# Fitting a nanobody to an acyl carrier protein

A small protein surface built from loops and short stretches of helix poses a mixed chemical problem. This site, on a bacterial acyl carrier protein, set prolines, alanines and a tryptophan among charged side chains, so a binder had to cover nonpolar surface without burying charges unpaired. The binder was a 120-residue nanobody, numbered here sequentially along its chain. Nothing was measured in a laboratory: the structures were predictions, and each mutation's effect was judged from the modelled interface.

Target: MQDFPIEELYRIMSEVFMQYDFAFRPDMGAKDVPGWDSLNHSVLMMDIGNATGVDLSPEETAKLPSIGALHALILERMAQLG

Starting nanobody: QVQLQESGGGLVQAGGSLRLSCAASGSISNAVRLGWYRQAPGKQRELVAAILIGGILDYANSVKGRFTISRDNAANTVYLQMNSLKPEDTAVYYCNVLIADSLFESNDYWGQGTQVTVSS

The two are predicted to dock like this:
Amino acid sequence: MQDFPIEELYRIMSEVFMQYDFAFRPDMGAKDVPGWDSLNHSVLMMDIGNATGVDLSPEETAKLPSIGALHALILERMAQLG
Amino acid sequence: QVQLQESGGGLVQAGGSLRLSCAASGSISNAVRLGWYRQAPGKQRELVAAILIGGILDYANSVKGRFTISRDNAANTVYLQMNSLKPEDTAVYYCNVLIADSLFESNDYWGQGTQVTVSS
């Protein structure tokens, strides 16, 4: 059983976006976070995959409405791994 | 495209109560923020109360304990119960909905506003 609190997602995001003193919030989208463009979104999905073992499509996850929704999807996919 | 219509404003004596309603014409189930803002003459628009994604409630300090935001998902309606009203609460109150179609695309929707006037 693997735990992935939203704070771990924030840590990965801070490394990808180079935002080390940024207060992430679950209602945020890409326009709220400096450095969150399409290229770095793809990098983010890769780094989450490396940390959790889930496969995340940059195209599919870009359609999510918020950081909170992304975190929920990660948890859902991790639960499916078993 | 969401259209918002506020109602429930008016003139009320200090210490009184009003309930504002905001009816939405489209789905707000994907909203990342549902809120009420107000603007008094000569001042900037300020947040009064919001329901954020995940059910997080955010209130301005000046209204905590007096105002309560709520929603009725079946009616696509957001409410603001305003108790113990003070003259400084006098303002035009605006309903706001932030809809995010994706991580990269979001839109703010605003109502036309409803006047609340609190007399001493």

Each design was made from, and compared with, the best one so far, called the reference.

## Phenylalanine 104 to tryptophan

Phe104, in the nanobody's CDR3, lay against the target's Ala30, Trp36, Asp37, His41 and Ala62. With tryptophan there, predicted affinity was higher, and this design became the reference. The new ring met the same residues, while a hydrogen bond from the binder's Ser106 to the target's Lys31 disappeared. The larger indole probably covered the patch more fully.

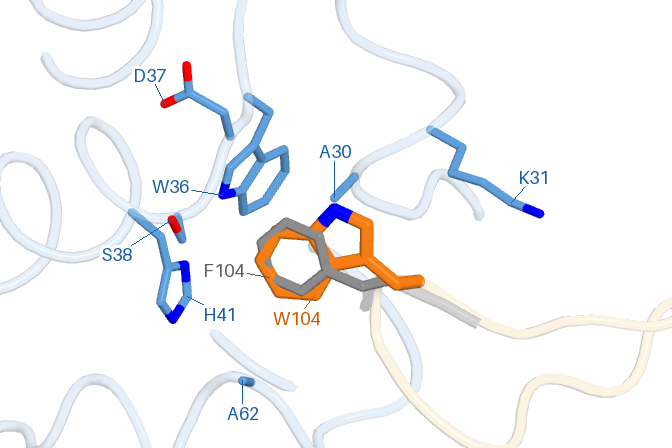
Phenylalanine 104 (gray) to tryptophan (orange), with target residues including Trp36, His41 and Ala62 in blue. The close-ups each come from a single predicted structure, whose polar contacts are dashed; only those that persist from model to model count as bonds in the text.

## Serine 102 to arginine

Ser102 of CDR3 rested against the target's Lys63. Arginine made the nanobody much less likely to bind, by the model, and the mutation was dropped. No reliable placement emerged, but a long cation beside a lysine plausibly brought both crowding and repulsion.

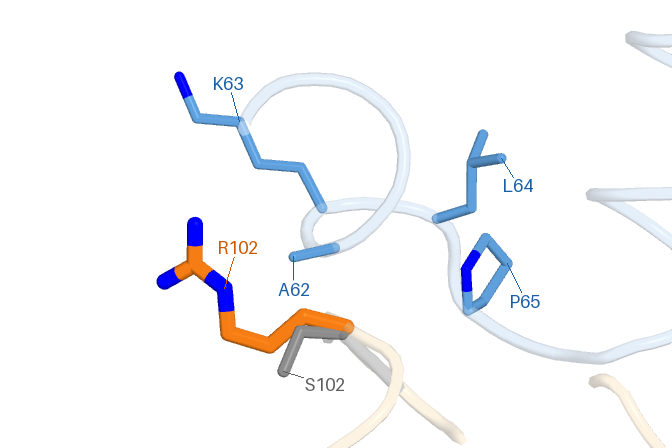
Serine 102 to arginine, beside the target's Ala62, Lys63, Leu64 and Pro65.

## Valine 32 to tyrosine

In CDR1, Val32 touched the target's loop residues Asp27, Pro65 and Ser66. Predicted affinity fell sharply with tyrosine, so valine stayed. The model could not settle on a complex, perhaps because a space that suited a compact branched side chain had no room for a phenol ring.

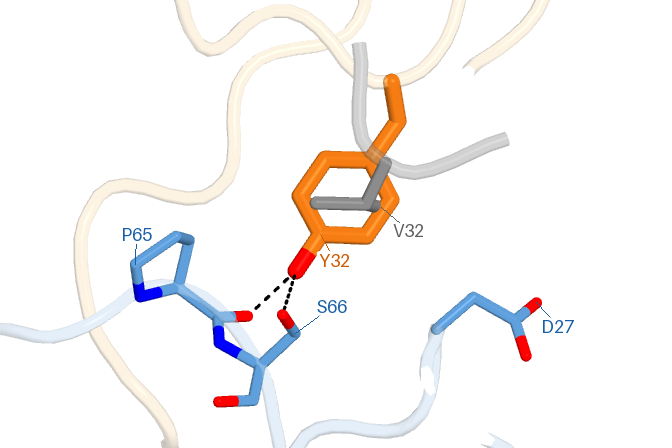
Valine 32 to tyrosine, with the target's Asp27, Pro65 and Ser66.

## Isoleucine 53 to methionine and tryptophan 104 to methionine

Ile53 of CDR2 contacted the target's Pro26 and Ala69, while Trp104 covered the patch around Trp36 and His41. The double mutant was far less likely to bind, by the model, and was set aside. Its position on the target was uncertain. Trading a broad ring for a flexible chain may have been costly, though the two mutations could not be separated.

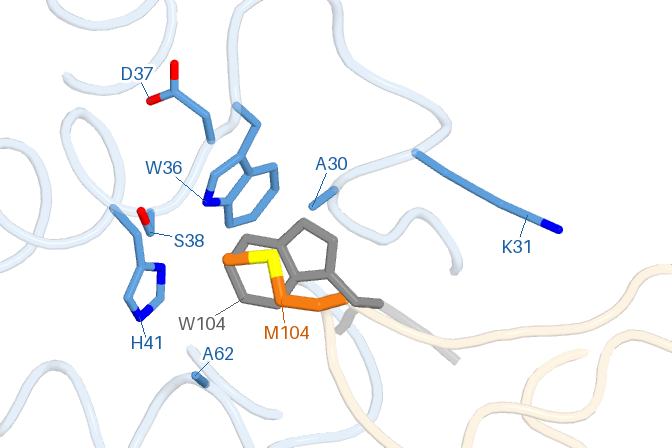
Tryptophan 104 to methionine, near the target's Ala30, Trp36, His41 and Ala62.

## Arginine 33 to tyrosine

Arg33 of CDR1 lay along the target's Asp27 and formed a salt bridge with it. Tyrosine gave much lower predicted affinity, and the reference stood. There was no dependable complex to inspect, but a neutral ring cannot balance a carboxylate's charge, which was the likely trouble.

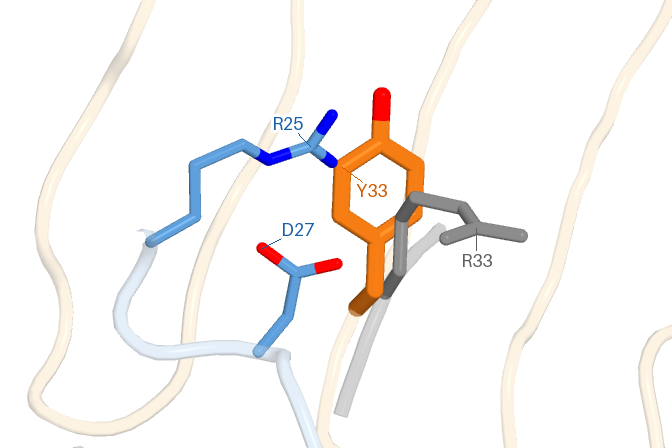
Arginine 33 to tyrosine, with the target's Arg25 and Asp27.

## Isoleucine 53 to leucine and aspartate 58 to glutamate

Both positions belonged to CDR2, where Ile53 touched the target's Pro26 and Ala69 and Asp58 formed a salt bridge with its Arg25. The model rated this design more likely to bind, and both mutations joined Trp104 in the reference.

Glu58 kept the salt bridge. Leu53 only grazed Pro65 and Ser66, and the binder's Ile56 lost its contact with Pro26, so the contacts offered no clear explanation. Glutamate's extra reach may have eased the ion pair, but neither mutation was tested alone.

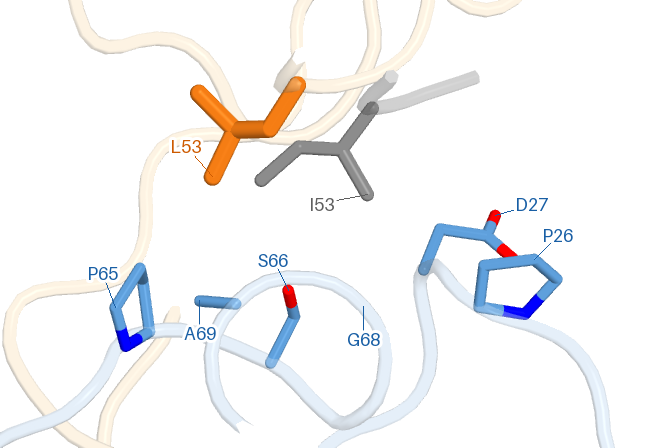
Isoleucine 53 to leucine, among the target's Pro26, Pro65, Ser66 and Ala69.

## Aspartate 101 to glutamine and leucine 103 to tryptophan

Asp101 of CDR3 just brushed the target's Lys63. Leu103 was more deeply engaged: its backbone hydrogen-bonded to the backbones of the target's Ala30, Ala62 and Leu64, and it nestled against Trp36, Leu64 and Ser66. Predicted affinity dropped steeply, and neither mutation was kept. The model found no convincing arrangement. An indole may have pried the backbones apart, although losing a negative charge near Lys63 could also have mattered.

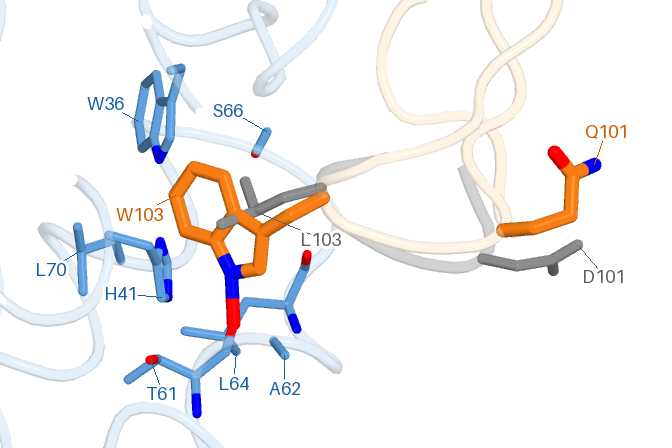
Leucine 103 to tryptophan, made with aspartate 101 to glutamine, near the target's Trp36, Ala62, Leu64 and Ser66.

## Leucine 52 to arginine and leucine 103 to isoleucine

Leu52 of CDR2 leaned on the target's Pro26 and Asp27, and Leu103 made the backbone hydrogen bonds just described. By the model, this pair left binding much less likely, so both leucines remained. With no trustworthy structure, the cause stayed open. Arginine might have competed with the binder's Arg33 for Asp27, or isoleucine, which branches next to the backbone, might have disturbed the hydrogen bonds.

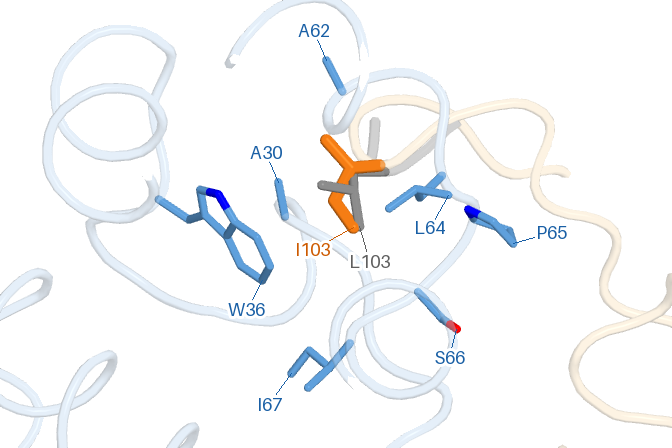
Leucine 103 to isoleucine, with the target's Ala30, Trp36, Ala62 and Leu64.

## Leucine 52 to phenylalanine and tryptophan 104 to phenylalanine

Leu52 sat against the target's Pro26 and Asp27. Trp104, besides covering its patch, by now made a backbone hydrogen bond to the target's Lys31. The result was far lower predicted affinity, and the design was discarded.

Phe52 touched Asp27 but not Pro26, and the salt bridge from Glu58 to Arg25 was gone. Phe104 met the usual neighbours but lacked the bond to Lys31. Undoing the earlier gain at 104 probably contributed, and the ring at 52 may also have shifted CDR2.

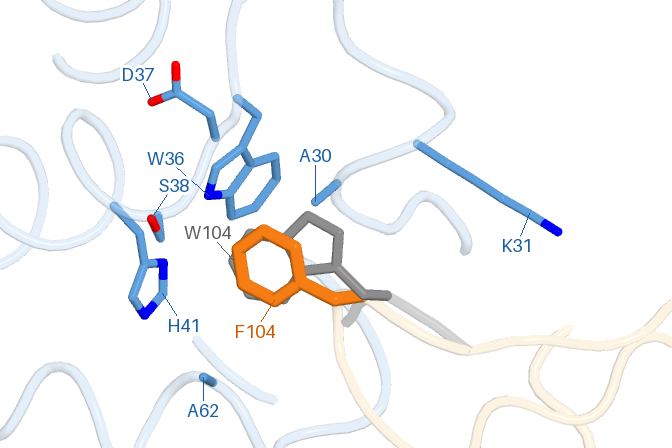
Tryptophan 104 to phenylalanine, beside the target's Lys31, Trp36, His41 and Ala62.

## Arginine 33 to methionine and serine 102 to phenylalanine

Arg33 was paired with the target's Asp27, and Ser102 adjoined its Lys63. Together the mutations made binding far less likely, by the model, and were not carried forward. The nanobody had no well-defined position. Methionine removed a charge and phenylalanine added bulk in place of a small residue, and either could have been enough.

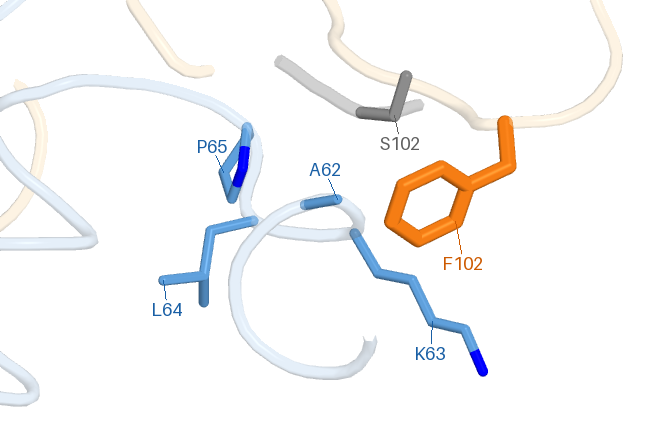
Serine 102 to phenylalanine, laid onto the earlier design's pose near the target's Lys63 and Pro65.

## Leucine 103 to proline

This mutation altered only the CDR3 residue whose backbone bonded to the target's Ala30, Ala62 and Leu64. Predicted affinity was much lower, and leucine was retained. No credible complex was produced. Proline lacks an amide hydrogen and restricts the chain, so it probably could neither sustain that pairing nor reach Trp36 as leucine did.

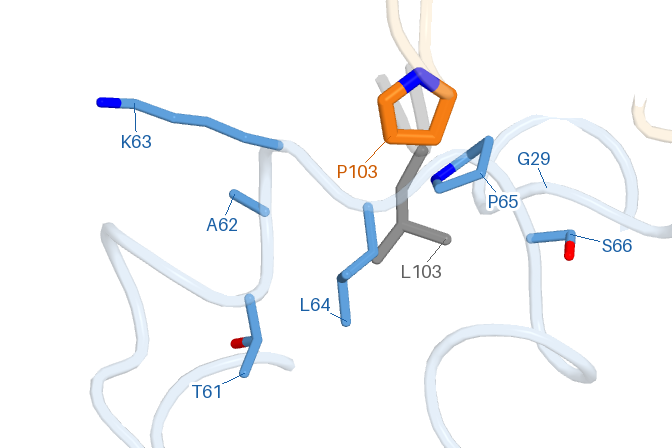
Leucine 103 to proline, laid onto the earlier design's pose beside the target's Ala62, Leu64 and Ser66.

## Arginine 33 to tyrosine, with Leu53 and Glu58 present

Arg33 still formed its salt bridge to the target's Asp27 in the updated reference. Tyrosine again left the nanobody much less likely to bind, by the model, and was rejected. The placement was once more unreliable, suggesting that the CDR2 mutations had not made the ion pair dispensable.

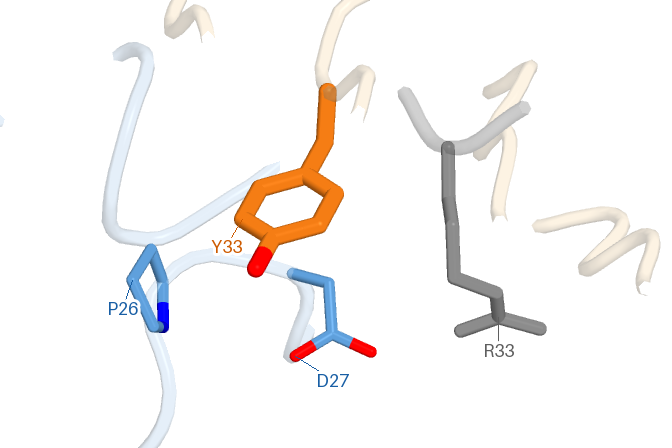
Arginine 33 to tyrosine, near the target's Pro26 and Asp27.

## Arginine 33 to phenylalanine

Here a ring with no hydroxyl replaced the arginine paired with the target's Asp27. A large fall in predicted affinity followed, so Arg33 stayed. The model gave no firm binding geometry. The two aromatics fared alike, pointing to the lost charge or the ring's shape rather than tyrosine's hydroxyl.

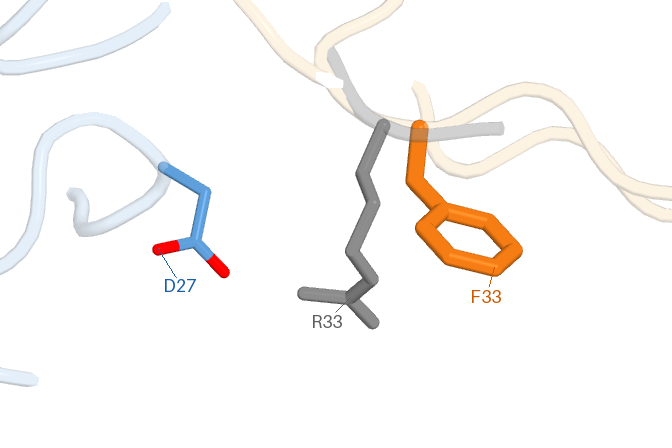
Arginine 33 to phenylalanine, next to the target's Asp27.

## Tryptophan 104 to valine

Trp104 spanned the target's Ala30, Trp36, Asp37, His41 and Ala62, with its backbone bonded to Lys31. The model judged the valine design far less likely to bind, and the reference was unchanged. It could not be placed with confidence. Valine was presumably too short to cover the patch, consistent with tryptophan's advantage over phenylalanine.

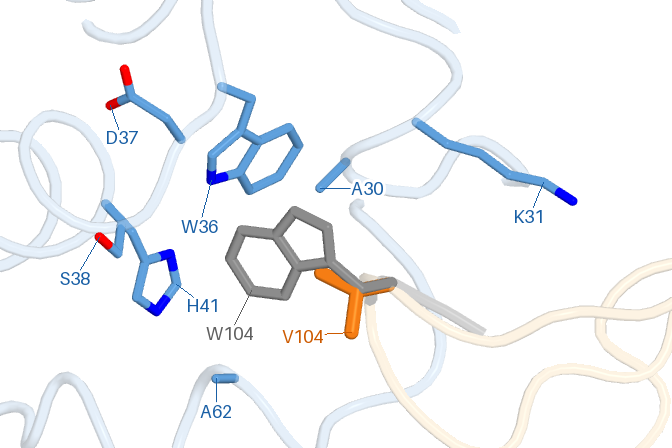
Tryptophan 104 to valine, with the target's Ala30, Trp36, Asp37, His41 and Ala62.

## Alanine 100 to leucine

Ala100 of CDR3 sat against the target's Pro65. Leucine lowered predicted affinity greatly and was not adopted. The complex was poorly defined, but a methyl group may already have filled the gap, leaving anything longer to push CDR3 away.

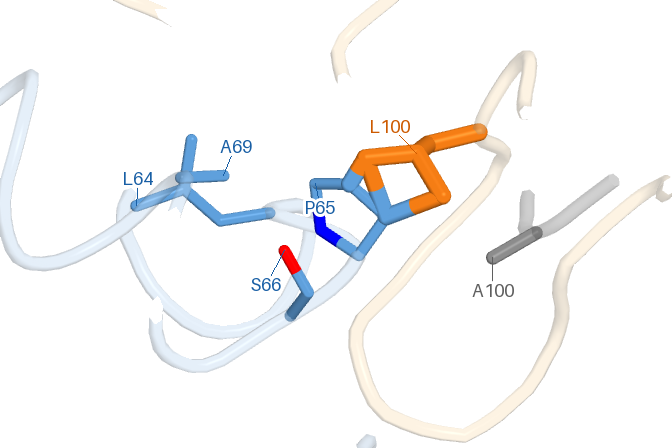
Alanine 100 to leucine, by the target's Leu64, Pro65 and Ser66.

## Glycine 54 to phenylalanine

Gly54 of CDR2 had no consistent contact with the target. With phenylalanine, predicted affinity rose, and the design became the reference. The ring settled on the target's Ala69 and Ala72, neighbours on one face of a helix. Their small methyl groups probably offered an accessible nonpolar surface that glycine had left unused.

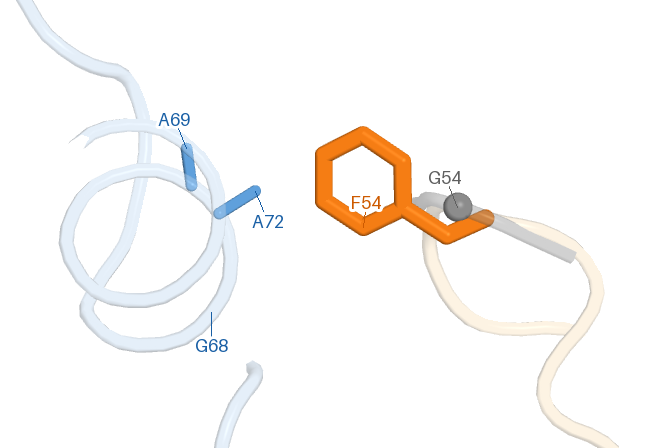
Glycine 54 to phenylalanine, with the target's Gly68, Ala69 and Ala72.

## Arginine 33 to lysine and alanine 100 to glycine

Arg33 held the salt bridge to the target's Asp27, and Ala100 touched its Pro65. This design was much less likely to bind, by the model, and both mutations were left behind. No secure arrangement was found. Lysine kept the charge but not arginine's forked hydrogen-bonding group, while glycine removed a methyl and loosened the loop; either or both may have been responsible.

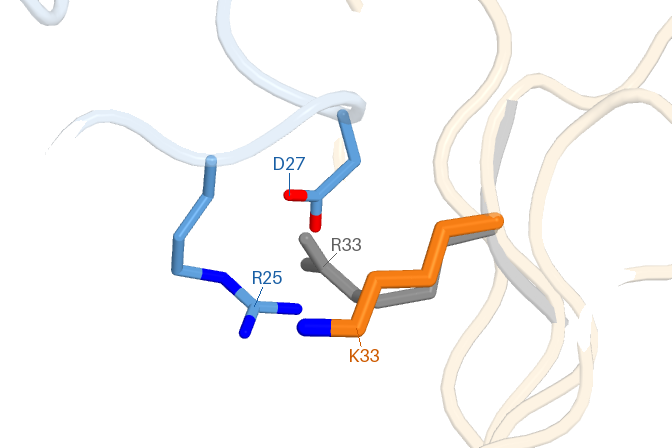
Arginine 33 to lysine, laid onto the earlier design's pose with the target's Arg25 and Asp27.

## The final design

The best design carried isoleucine 53 to leucine, glycine 54 to phenylalanine, aspartate 58 to glutamate and phenylalanine 104 to tryptophan. Its predicted affinity was far higher than the starting nanobody's, although confidence in the modelled interface was only moderate.

Final nanobody: QVQLQESGGGLVQAGGSLRLSCAASGSISNAVRLGWYRQAPGKQRELVAAILLFGILEYANSVKGRFTISRDNAANTVYLQMNSLKPEDTAVYYCNVLIADSLWESNDYWGQGTQVTVSS

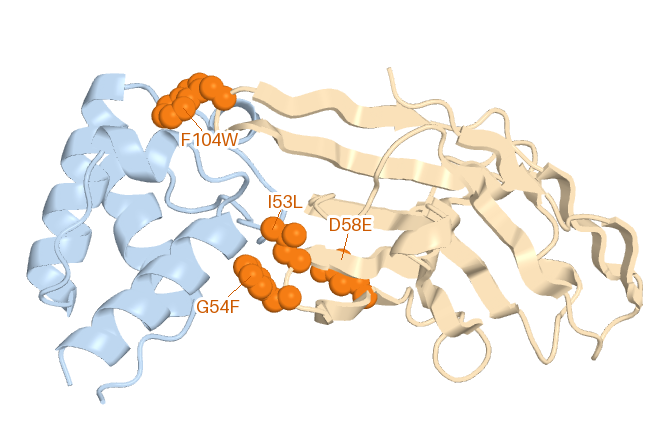
The whole final complex, with the target in pale blue, the binder in pale orange and the side chains that differ from the start as orange spheres.

## What this target wants from a binder

The predictions favored a closely fitted CDR3. Leucine at 103 paired its backbone with the target's Ala30, Ala62 and Leu64, and a large aromatic at 104, preferably tryptophan, covered the patch around Trp36 and His41. Small residues suited the positions facing the target's Lys63 and Pro65: valine at 32, alanine at 100 and serine at 102.

They also favored matched charges, with arginine at 33 for the target's Asp27 and an acid at 58 for its Arg25. Leucine at 52 was best left alone, and Leu53 and Glu58 were supported only as a pair. Added bulk paid off at 104 and at 54, where a ring reached the target's Ala69 and Ala72.

The changes to avoid, by the model, were aromatic rings at 32 or 33, leucine at 100, arginine at 102, proline at 103 and a small side chain at 104.